Student: The site on this bacterial thioredoxin has a distinctive tryptophan just ahead of its active-site cysteines. Here is the target: MPVLVDAWAAWCGPCKMIAPVIDELAAEMAGRVRVAKLNVDENPMTASRYNLRSIPTLLLFKGGREADRIVGVHPKSEISRRLEQLIA

And here is the starting antibody Fv: VH: EVQLVQSGAEVKKPGASVKVSCKASGYTFTKYFMSWVRQAPGQRLEWMGYIDPKSGVTKYNEKFTGRVTITRDTSASTAYMELSSLRSEDTAVYYCARLNLTTTRDTSGSMDYWGQGTLVTVSS VL: DIQMTQSPSSLSASVGDRVTITCRASQDILNFVNWYQQKPGKAPKLLLYYANKLQSGVPSRFSGSGSGTDYTLTISSLQPEDFATYFCQQAYMGPFTFGGGTKVEIK

The two are predicted to dock like this:
Amino acid sequence: MPVLVDAWAAWCGPCKMIAPVIDELAAEMAGRVRVAKLNVDENPMTASRYNLRSIPTLLLFKGGREADRIVGVHPKSEISRRLEQLIA
Amino acid sequence: EVQLVQSGAEVKKPGASVKVSCKASGYTFTKYFMSWVRQAPGQRLEWMGYIDPKSGVTKYNEKFTGRVTITRDTSASTAYMELSSLRSEDTAVYYCARLNLTTTRDTSGSMDYWGQGTLVTVSS
Amino acid sequence: DIQMTQSPSSLSASVGDRVTITCRASQDILNFVNWYQQKPGKAPKLLLYYANKLQSGVPSRFSGSGSGTDYTLTISSLQPEDFATYFCQQAYMGPFTFGGGTKVEIK
Repeated sequence: MPVLVDAWAAWCGPCKMIAPVIDELAAEMAGRVRVAKLNVDENPMTASRYNLRSIPTLLLFKGGREADRIVGVHPKSEISRRLEQLIA
Repeated sequence: EVQLVQSGAEVKKPGASVKVSCKASGYTFTKYFMSWVRQAPGQRLEWMGYIDPKSGVTKYNEKFTGRVTITRDTSASTAYMELSSLRSEDTAVYYCARLNLTTTRDTSGSMDYWGQGTLVTVSS
Repeated sequence: DIQMTQSPSSLSASVGDRVTITCRASQDILNFVNWYQQKPGKAPKLLLYYANKLQSGVPSRFSGSGSGTDYTLTISSLQPEDFATYFCQQAYMGPFTFGGGTKVEIK
């Protein structure tokens, strides 16, 4: 099952703007995509491993490997489109 | 009745360190982040960093080149800011401020309650 | 870092005047702007948060507006206690940054 990872931090205002969009997508795509959150300040080694240079960043995994990433604030429709591409 | 009470004014020589305390009362200390902000005479406010008192996780402004350390003692409801390798340009009033960075949608990154300020003077 | 440019740097006004202070961010900050009042020798006091939301206990003569890079603090009818310096602060992205301030002086 593909995984969407929402990389965020408390100091990131736009990360909080996209949170409800991510929650909506998680509900709409339940059973097809798993959604997880990564606080980069609490997980600095993981953030470094994936070269998270800016946030918000959405990491898209398929088969346990990063397949795509979405950097910055994007419309729900664009995020949804990329997730559908990953599933297909 | 939220109050933030800071330690008293300090006079330091260049190269020394200073540690300012900020005792919080009137709210649950671990519910809000604590920010440190300084203001040199006649200058704008300058954000130094914050601490999440619940987890102890910090974020610093890189302008201070690793010279700032923010800590807390949750049993004393007290935050601390230590600035090392002091220079004359570090002369400023240092404030603690309660920072609204909860996980709620209405979190604005605003500083709604401030300590009275601590003057730190660095002179040779 | 996001730079916050405030104008004017000072202004003179009379009690009852409408006062407008502007703040420009170096990039879109999506309404993540807060406004503070500071009197000499005192800590700042939060007036408005998230561009236009009024902090509890702040008089309704204070209001905020704007979007994108441009934000405005308005005092609809200046009172004697409003003579102070006003600062904007962005909370869009750390490190959080403040404007240079606008000193409102009695005419």

How should I read the changes?

Tutor: Every structure and binding effect here comes from calculation, not experiment. H: and L: mark the antibody's heavy and light chains, each numbered sequentially; residues without a prefix, like that tryptophan, W11, are the target's. Each candidate is compared with the template, the best design so far.

Student: Should H:K59E+L:F32L+L:M93L be avoided?

Tutor: Yes, predicted binding drops sharply. In the template, H:K59 lies against W11, L:F32 covers G13 and M17, and L:M93 touches W11, C12 and P14. The candidate has no reliable placement, so I can't divide the blame among the charge reversal, the lost ring and the branched leucine.

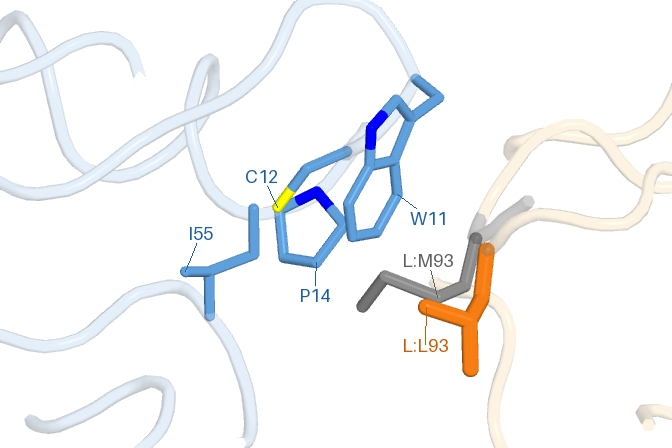
L:M93L overlaid on the template's pose near W11, C12, P14 and I55, with the old side chain gray, the new one orange and target residues blue. These views use one predicted model apiece and draw its polar contacts as dashes; the text follows the consensus of the predictions, so the two can differ.

Student: Is H:V57I likely to strengthen binding?

Tutor: Yes, likely. In CDR-H2, valine only grazes D41 and E42, whereas isoleucine rests against E42. Even an acidic residue has a hydrocarbon stem, which the extra carbon may help reach. This becomes the template.

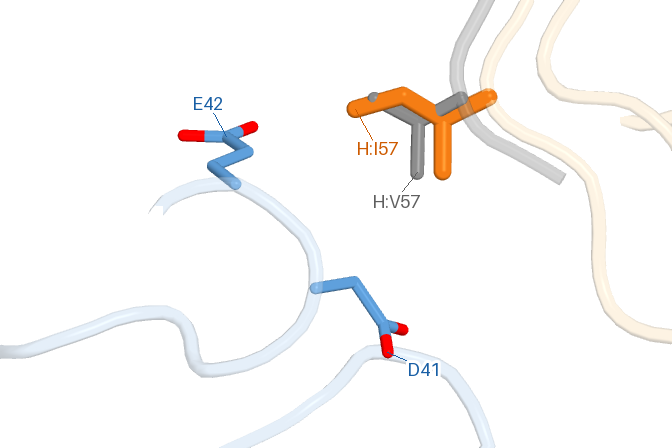
H:V57I beside D41 and E42.

Student: Does H:Y50L+H:T102P+H:T107P retain, exceed or fall short of the template's binding?

Tutor: It is predicted to exceed it. H:L50 keeps the tyrosine's contact with W11. In CDR-H3, H:P102 trades a hydrogen bond to the K16 backbone for contact with A10, W11, G13 and K16. H:T107 only brushed K16, while H:P107 sits against K16 and M17.

The binder shifts: H:T104 reaches P20, L:F32 gains P14, and L:L30 moves from M17 to V73. H:L101 leaves A10, and L:Y92 loses its backbone hydrogen bond with G13. The prolines may stiffen the loop while supplying nonpolar surface, but no change can be credited alone. All three carry forward.

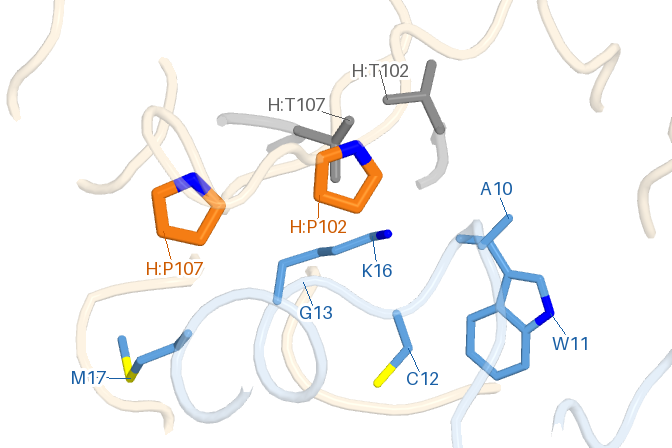
H:T102P and H:T107P near A10, W11, G13, K16 and M17, with the old binder overlaid on the new pose.

Student: How would you characterise the impact of H:L50M+H:K59F+H:P107L on the bound state?

Tutor: It is greatly destabilised in the prediction. H:L50 and H:K59 both touch W11 in the template, and H:P107 meets K16 and M17. The replacements are all hydrophobic, yet no dependable pose emerges, suggesting that shape matters as well as greasiness.

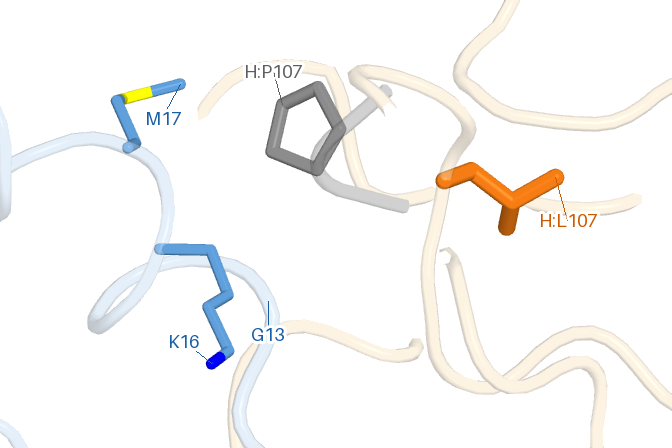
H:P107L overlaid on the template's pose near G13, K16 and M17.

Student: Should H:P102I+L:F96Y be avoided?

Tutor: Yes, modelled binding drops. H:I102 keeps W11, G13 and K16 but swaps A10 for C12. In CDR-L3, L:Y96 hydrogen-bonds to the W11 backbone, where phenylalanine made nonpolar contact. Meanwhile H:P107 leaves K16 and M17 for G13. The new hydrogen bond may not repay a rearranged CDR-H3.

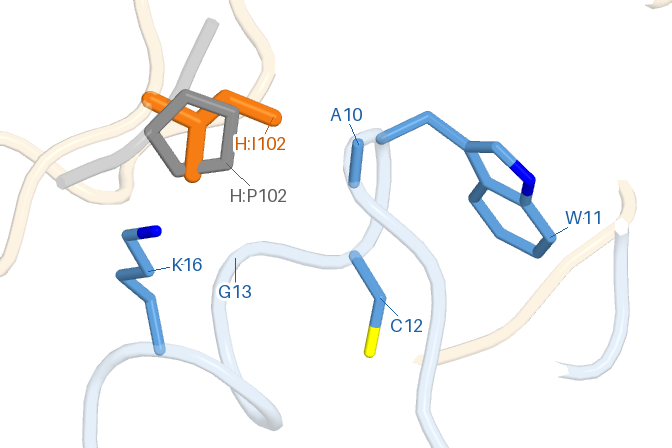
H:P102I among A10, W11, C12, G13 and K16.

Student: Is H:F33V+H:K59V likely to strengthen binding?

Tutor: No, it is expected to weaken it greatly. In CDR-H1, H:F33 lies on A10; its valine replacement touches W11 instead. H:V59 still meets W11, as lysine did, but H:P107 loses K16 and M17. Touching the tryptophan is apparently not enough, and the shorter side chains may support the interface poorly.

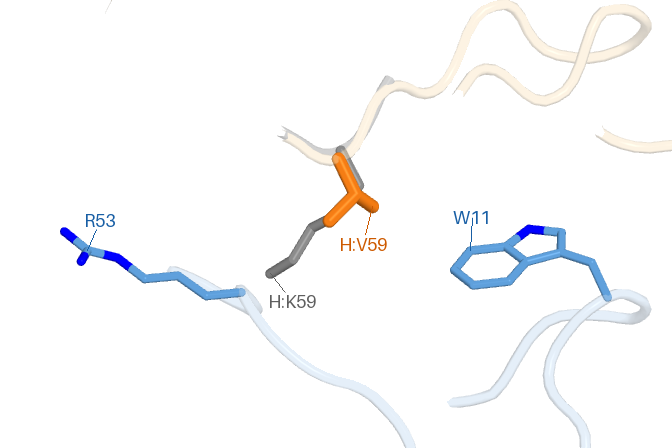
H:K59V near W11 and R53, with the old binder overlaid on the new pose.

Student: Does H:I57H+L:G94W retain, exceed or fall short of the template's binding?

Tutor: It falls far short in the prediction. The template's H:I57 rests on D41 and E42, and L:G94 skims W11. The candidate's position is too uncertain to read. Tryptophan may not fit where glycine sat, though the more polar histidine could also be responsible.

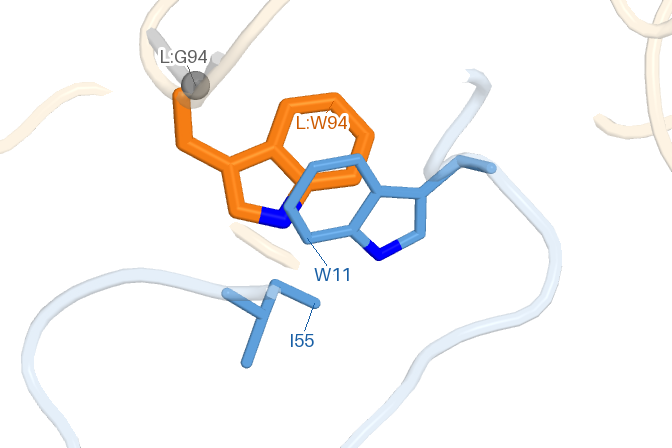
L:G94W overlaid on the template's pose near W11 and I55.

Student: What does H:K59M+H:T104W do to the bound state?

Tutor: The computed complex is strongly destabilised, with no trustworthy pose. In the template, H:K59 meets W11 and H:T104 meets P20 on the helix. Methionine keeps a long chain but drops the charge, and tryptophan adds considerable bulk; either might be the problem.

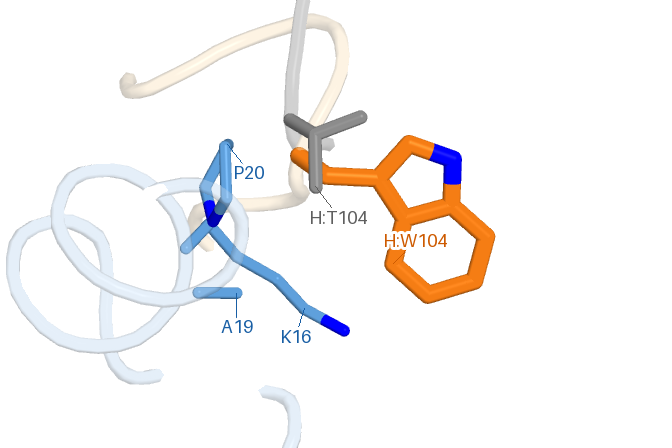
H:T104W overlaid on the template's pose near K16, A19 and P20.

Student: Should H:T103I be avoided?

Tutor: Yes, predicted binding drops steeply. Threonine only brushes K16, and isoleucine makes no lasting contact, yet the binder moves. H:L50 loses W11, and H:P102 loses W11 and G13. Starting contacts return: H:L101 with A10, L:L30 with M17, and L:Y92 with G13. I infer that threonine helps shape CDR-H3.

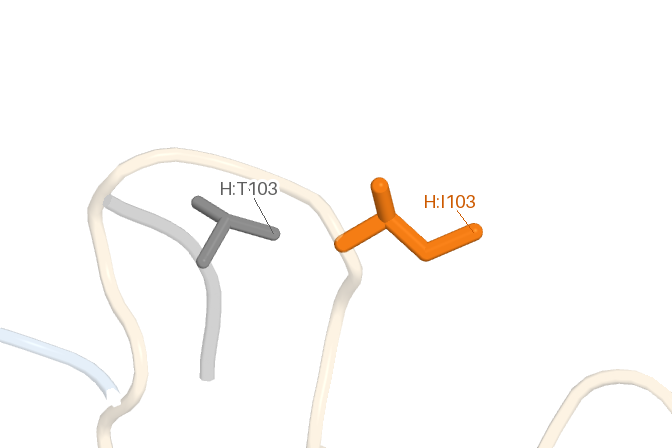
H:T103I with the old binder overlaid on the new pose and no target residue close enough to draw.

Student: Is H:G109I+L:L30W likely to strengthen binding?

Tutor: Yes, the prediction is stronger binding. H:G109 has no stable contact, whereas isoleucine reaches from CDR-H3 to W11. In CDR-L1, tryptophan keeps leucine's contact with V73 and offers a broader face. H:I57 loses E42 and L:F96 loses W11, but the added nonpolar surface plausibly outweighs that. The pair enters the template, with neither change isolated.

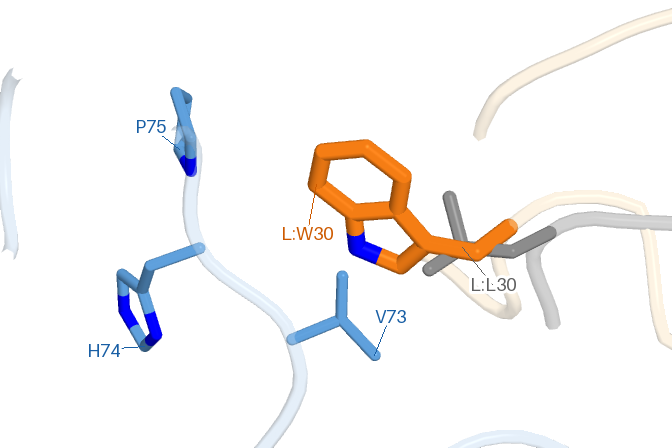
L:L30W beside V73, H74 and P75.

Student: Does H:F33L+L:F32D+L:Y92T retain, exceed or fall short of this template's binding?

Tutor: It is computed to fall far short, without a credible pose. Three aromatic rings go at once: H:F33 from A10 and W11, L:F32 from G13, P14 and M17, and L:Y92 from P14 and V73, where it also hydrogen-bonds to the V73 backbone. Smaller residues probably cover these nonpolar patches badly, especially a charged aspartate.

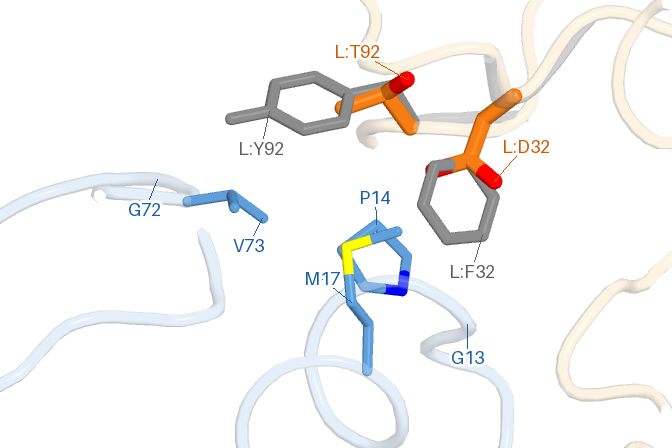
L:Y92T and L:F32D overlaid on the template's pose near G13, P14, M17, G72 and V73.

Student: How would you characterise the impact of H:T103D?

Tutor: The modelled bound state is severely destabilised. Threonine grazes K16, but aspartate forms no salt bridge with it, nor any steady contact. The binder shifts: H:F33 and H:L50 lose W11, and H:P102 loses A10. H:I109 gains K16 and H:I57 regains E42, but H:D52 also nears E42, pairing like charges. Greasy and acidic replacements both move the binder, which fits a structural role for threonine.

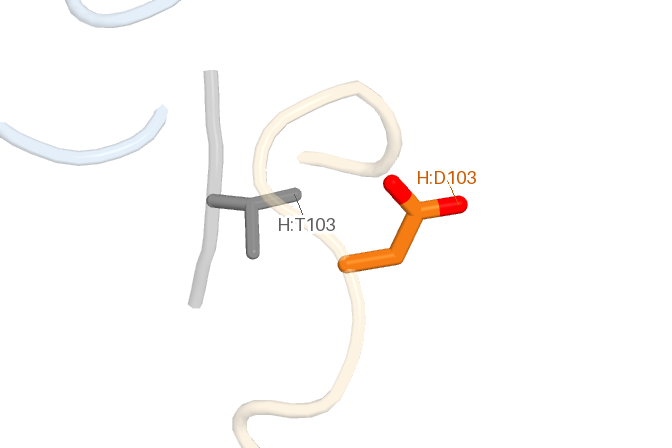
H:T103D with the old binder overlaid on the new pose and no target residue near enough to show.

Student: Should H:I57H+H:T103W be avoided?

Tutor: Yes, expected binding plunges. The template's H:I57 touches D41 and H:T103 skims K16, but the candidate cannot be placed reliably. Losing the threonine could be enough, so histidine's own effect remains unclear.

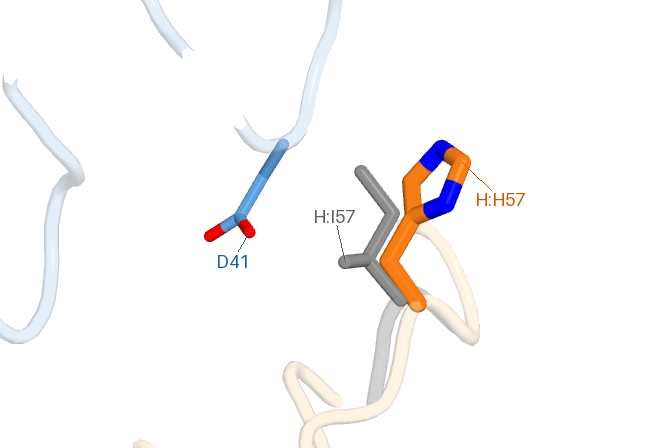
H:I57H overlaid on the template's pose beside D41.

Student: Is H:F33S+H:L50Y+L:F32I likely to strengthen binding?

Tutor: No, it is predicted to be much weaker. Serine gives up the hold of H:F33 on A10 and W11, although H:L101 moves onto both. H:Y50 keeps W11, and L:I32 keeps G13, P14 and M17. Elsewhere, H:P107 swaps K16 for G13, L:Y92 loses its hydrogen bond to V73, and L:M93 leaves S54. I suspect the missing H:F33 ring, but it isn't isolated here.

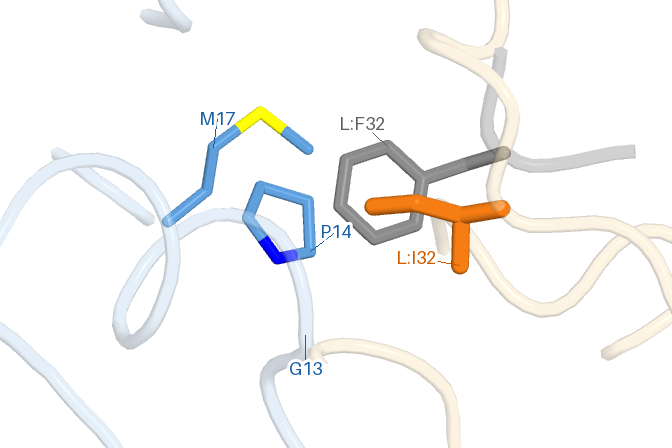
L:F32I against G13, P14 and M17.

Student: Does H:F33E retain, exceed or fall short of the template's binding?

Tutor: It falls far short, by prediction. Glutamate keeps A10 and forms a salt bridge with K16, but gives up W11. The binder shifts, and H:P102 loses A10, W11 and G13. In return, H:L50 gains A10, H:I57 meets E42, and L:Y92 recovers its backbone bond with G13. A salt bridge seems a poor trade for the ring, whose loss also accompanies the declines with valine, leucine and serine.

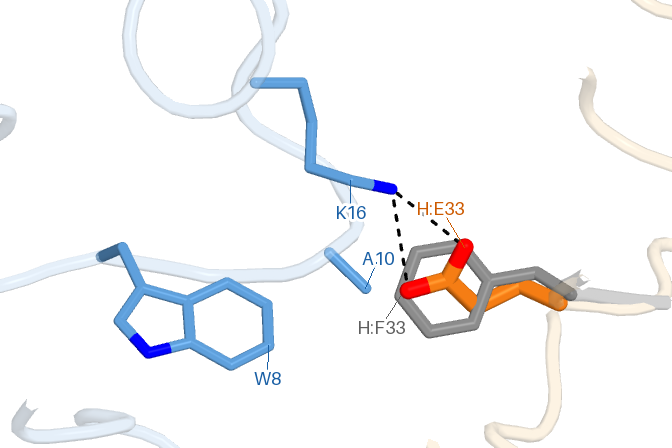
H:F33E near W8, A10 and K16, with the old binder overlaid on the new pose.

Student: Which design comes out best overall?

Tutor: The one carrying H:Y50L+H:V57I+H:T102P+H:T107P+H:G109I+L:L30W. Its interface is confidently modelled, and it is predicted to bind far better than the start. Its sequence is: VH: EVQLVQSGAEVKKPGASVKVSCKASGYTFTKYFMSWVRQAPGQRLEWMGLIDPKSGITKYNEKFTGRVTITRDTSASTAYMELSSLRSEDTAVYYCARLNLPTTRDPSISMDYWGQGTLVTVSS VL: DIQMTQSPSSLSASVGDRVTITCRASQDIWNFVNWYQQKPGKAPKLLLYYANKLQSGVPSRFSGSGSGTDYTLTISSLQPEDFATYFCQQAYMGPFTFGGGTKVEIK

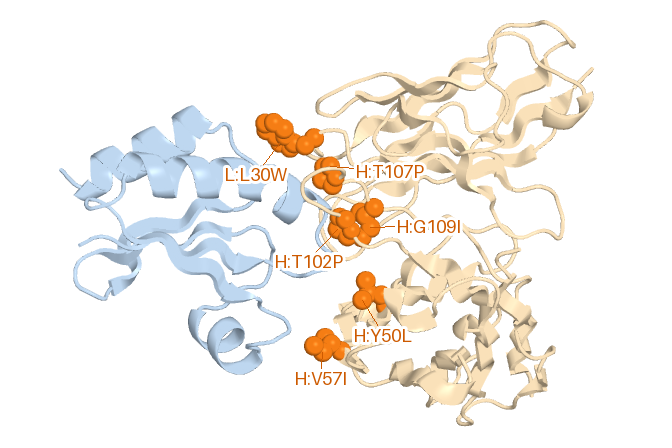
The whole final complex, with the target pale blue, the binder pale orange and side chains that differ from the start as orange spheres.

Student: So what does this target want from a binder?

Tutor: The predictions favor nonpolar enclosure of A10 and W11: an aromatic H:F33 and compact H:P102 against both, with aliphatic H:L50 and H:I109 and the long H:K59 against the tryptophan. Along the helix, they favor H:P107 on K16 and M17, a small H:T104 on P20, and L:F32 over G13, P14 and M17. V73 suits the aromatic L:W30 and L:Y92, the latter also bonding to its backbone. Around the edge, H:I57 meets D41 and H:E62 forms a salt bridge with R53, though that bridge is never tested.

They favor keeping H:F33 and H:T103, the positions where single changes are very costly. Replacing H:K59, shrinking the light chain's aromatics, or putting tryptophan at L:G94 or H:T104 also looks risky, though only combinations show it. Above all, avoid gaining a polar contact at the price of the close fit around W11 and the helix.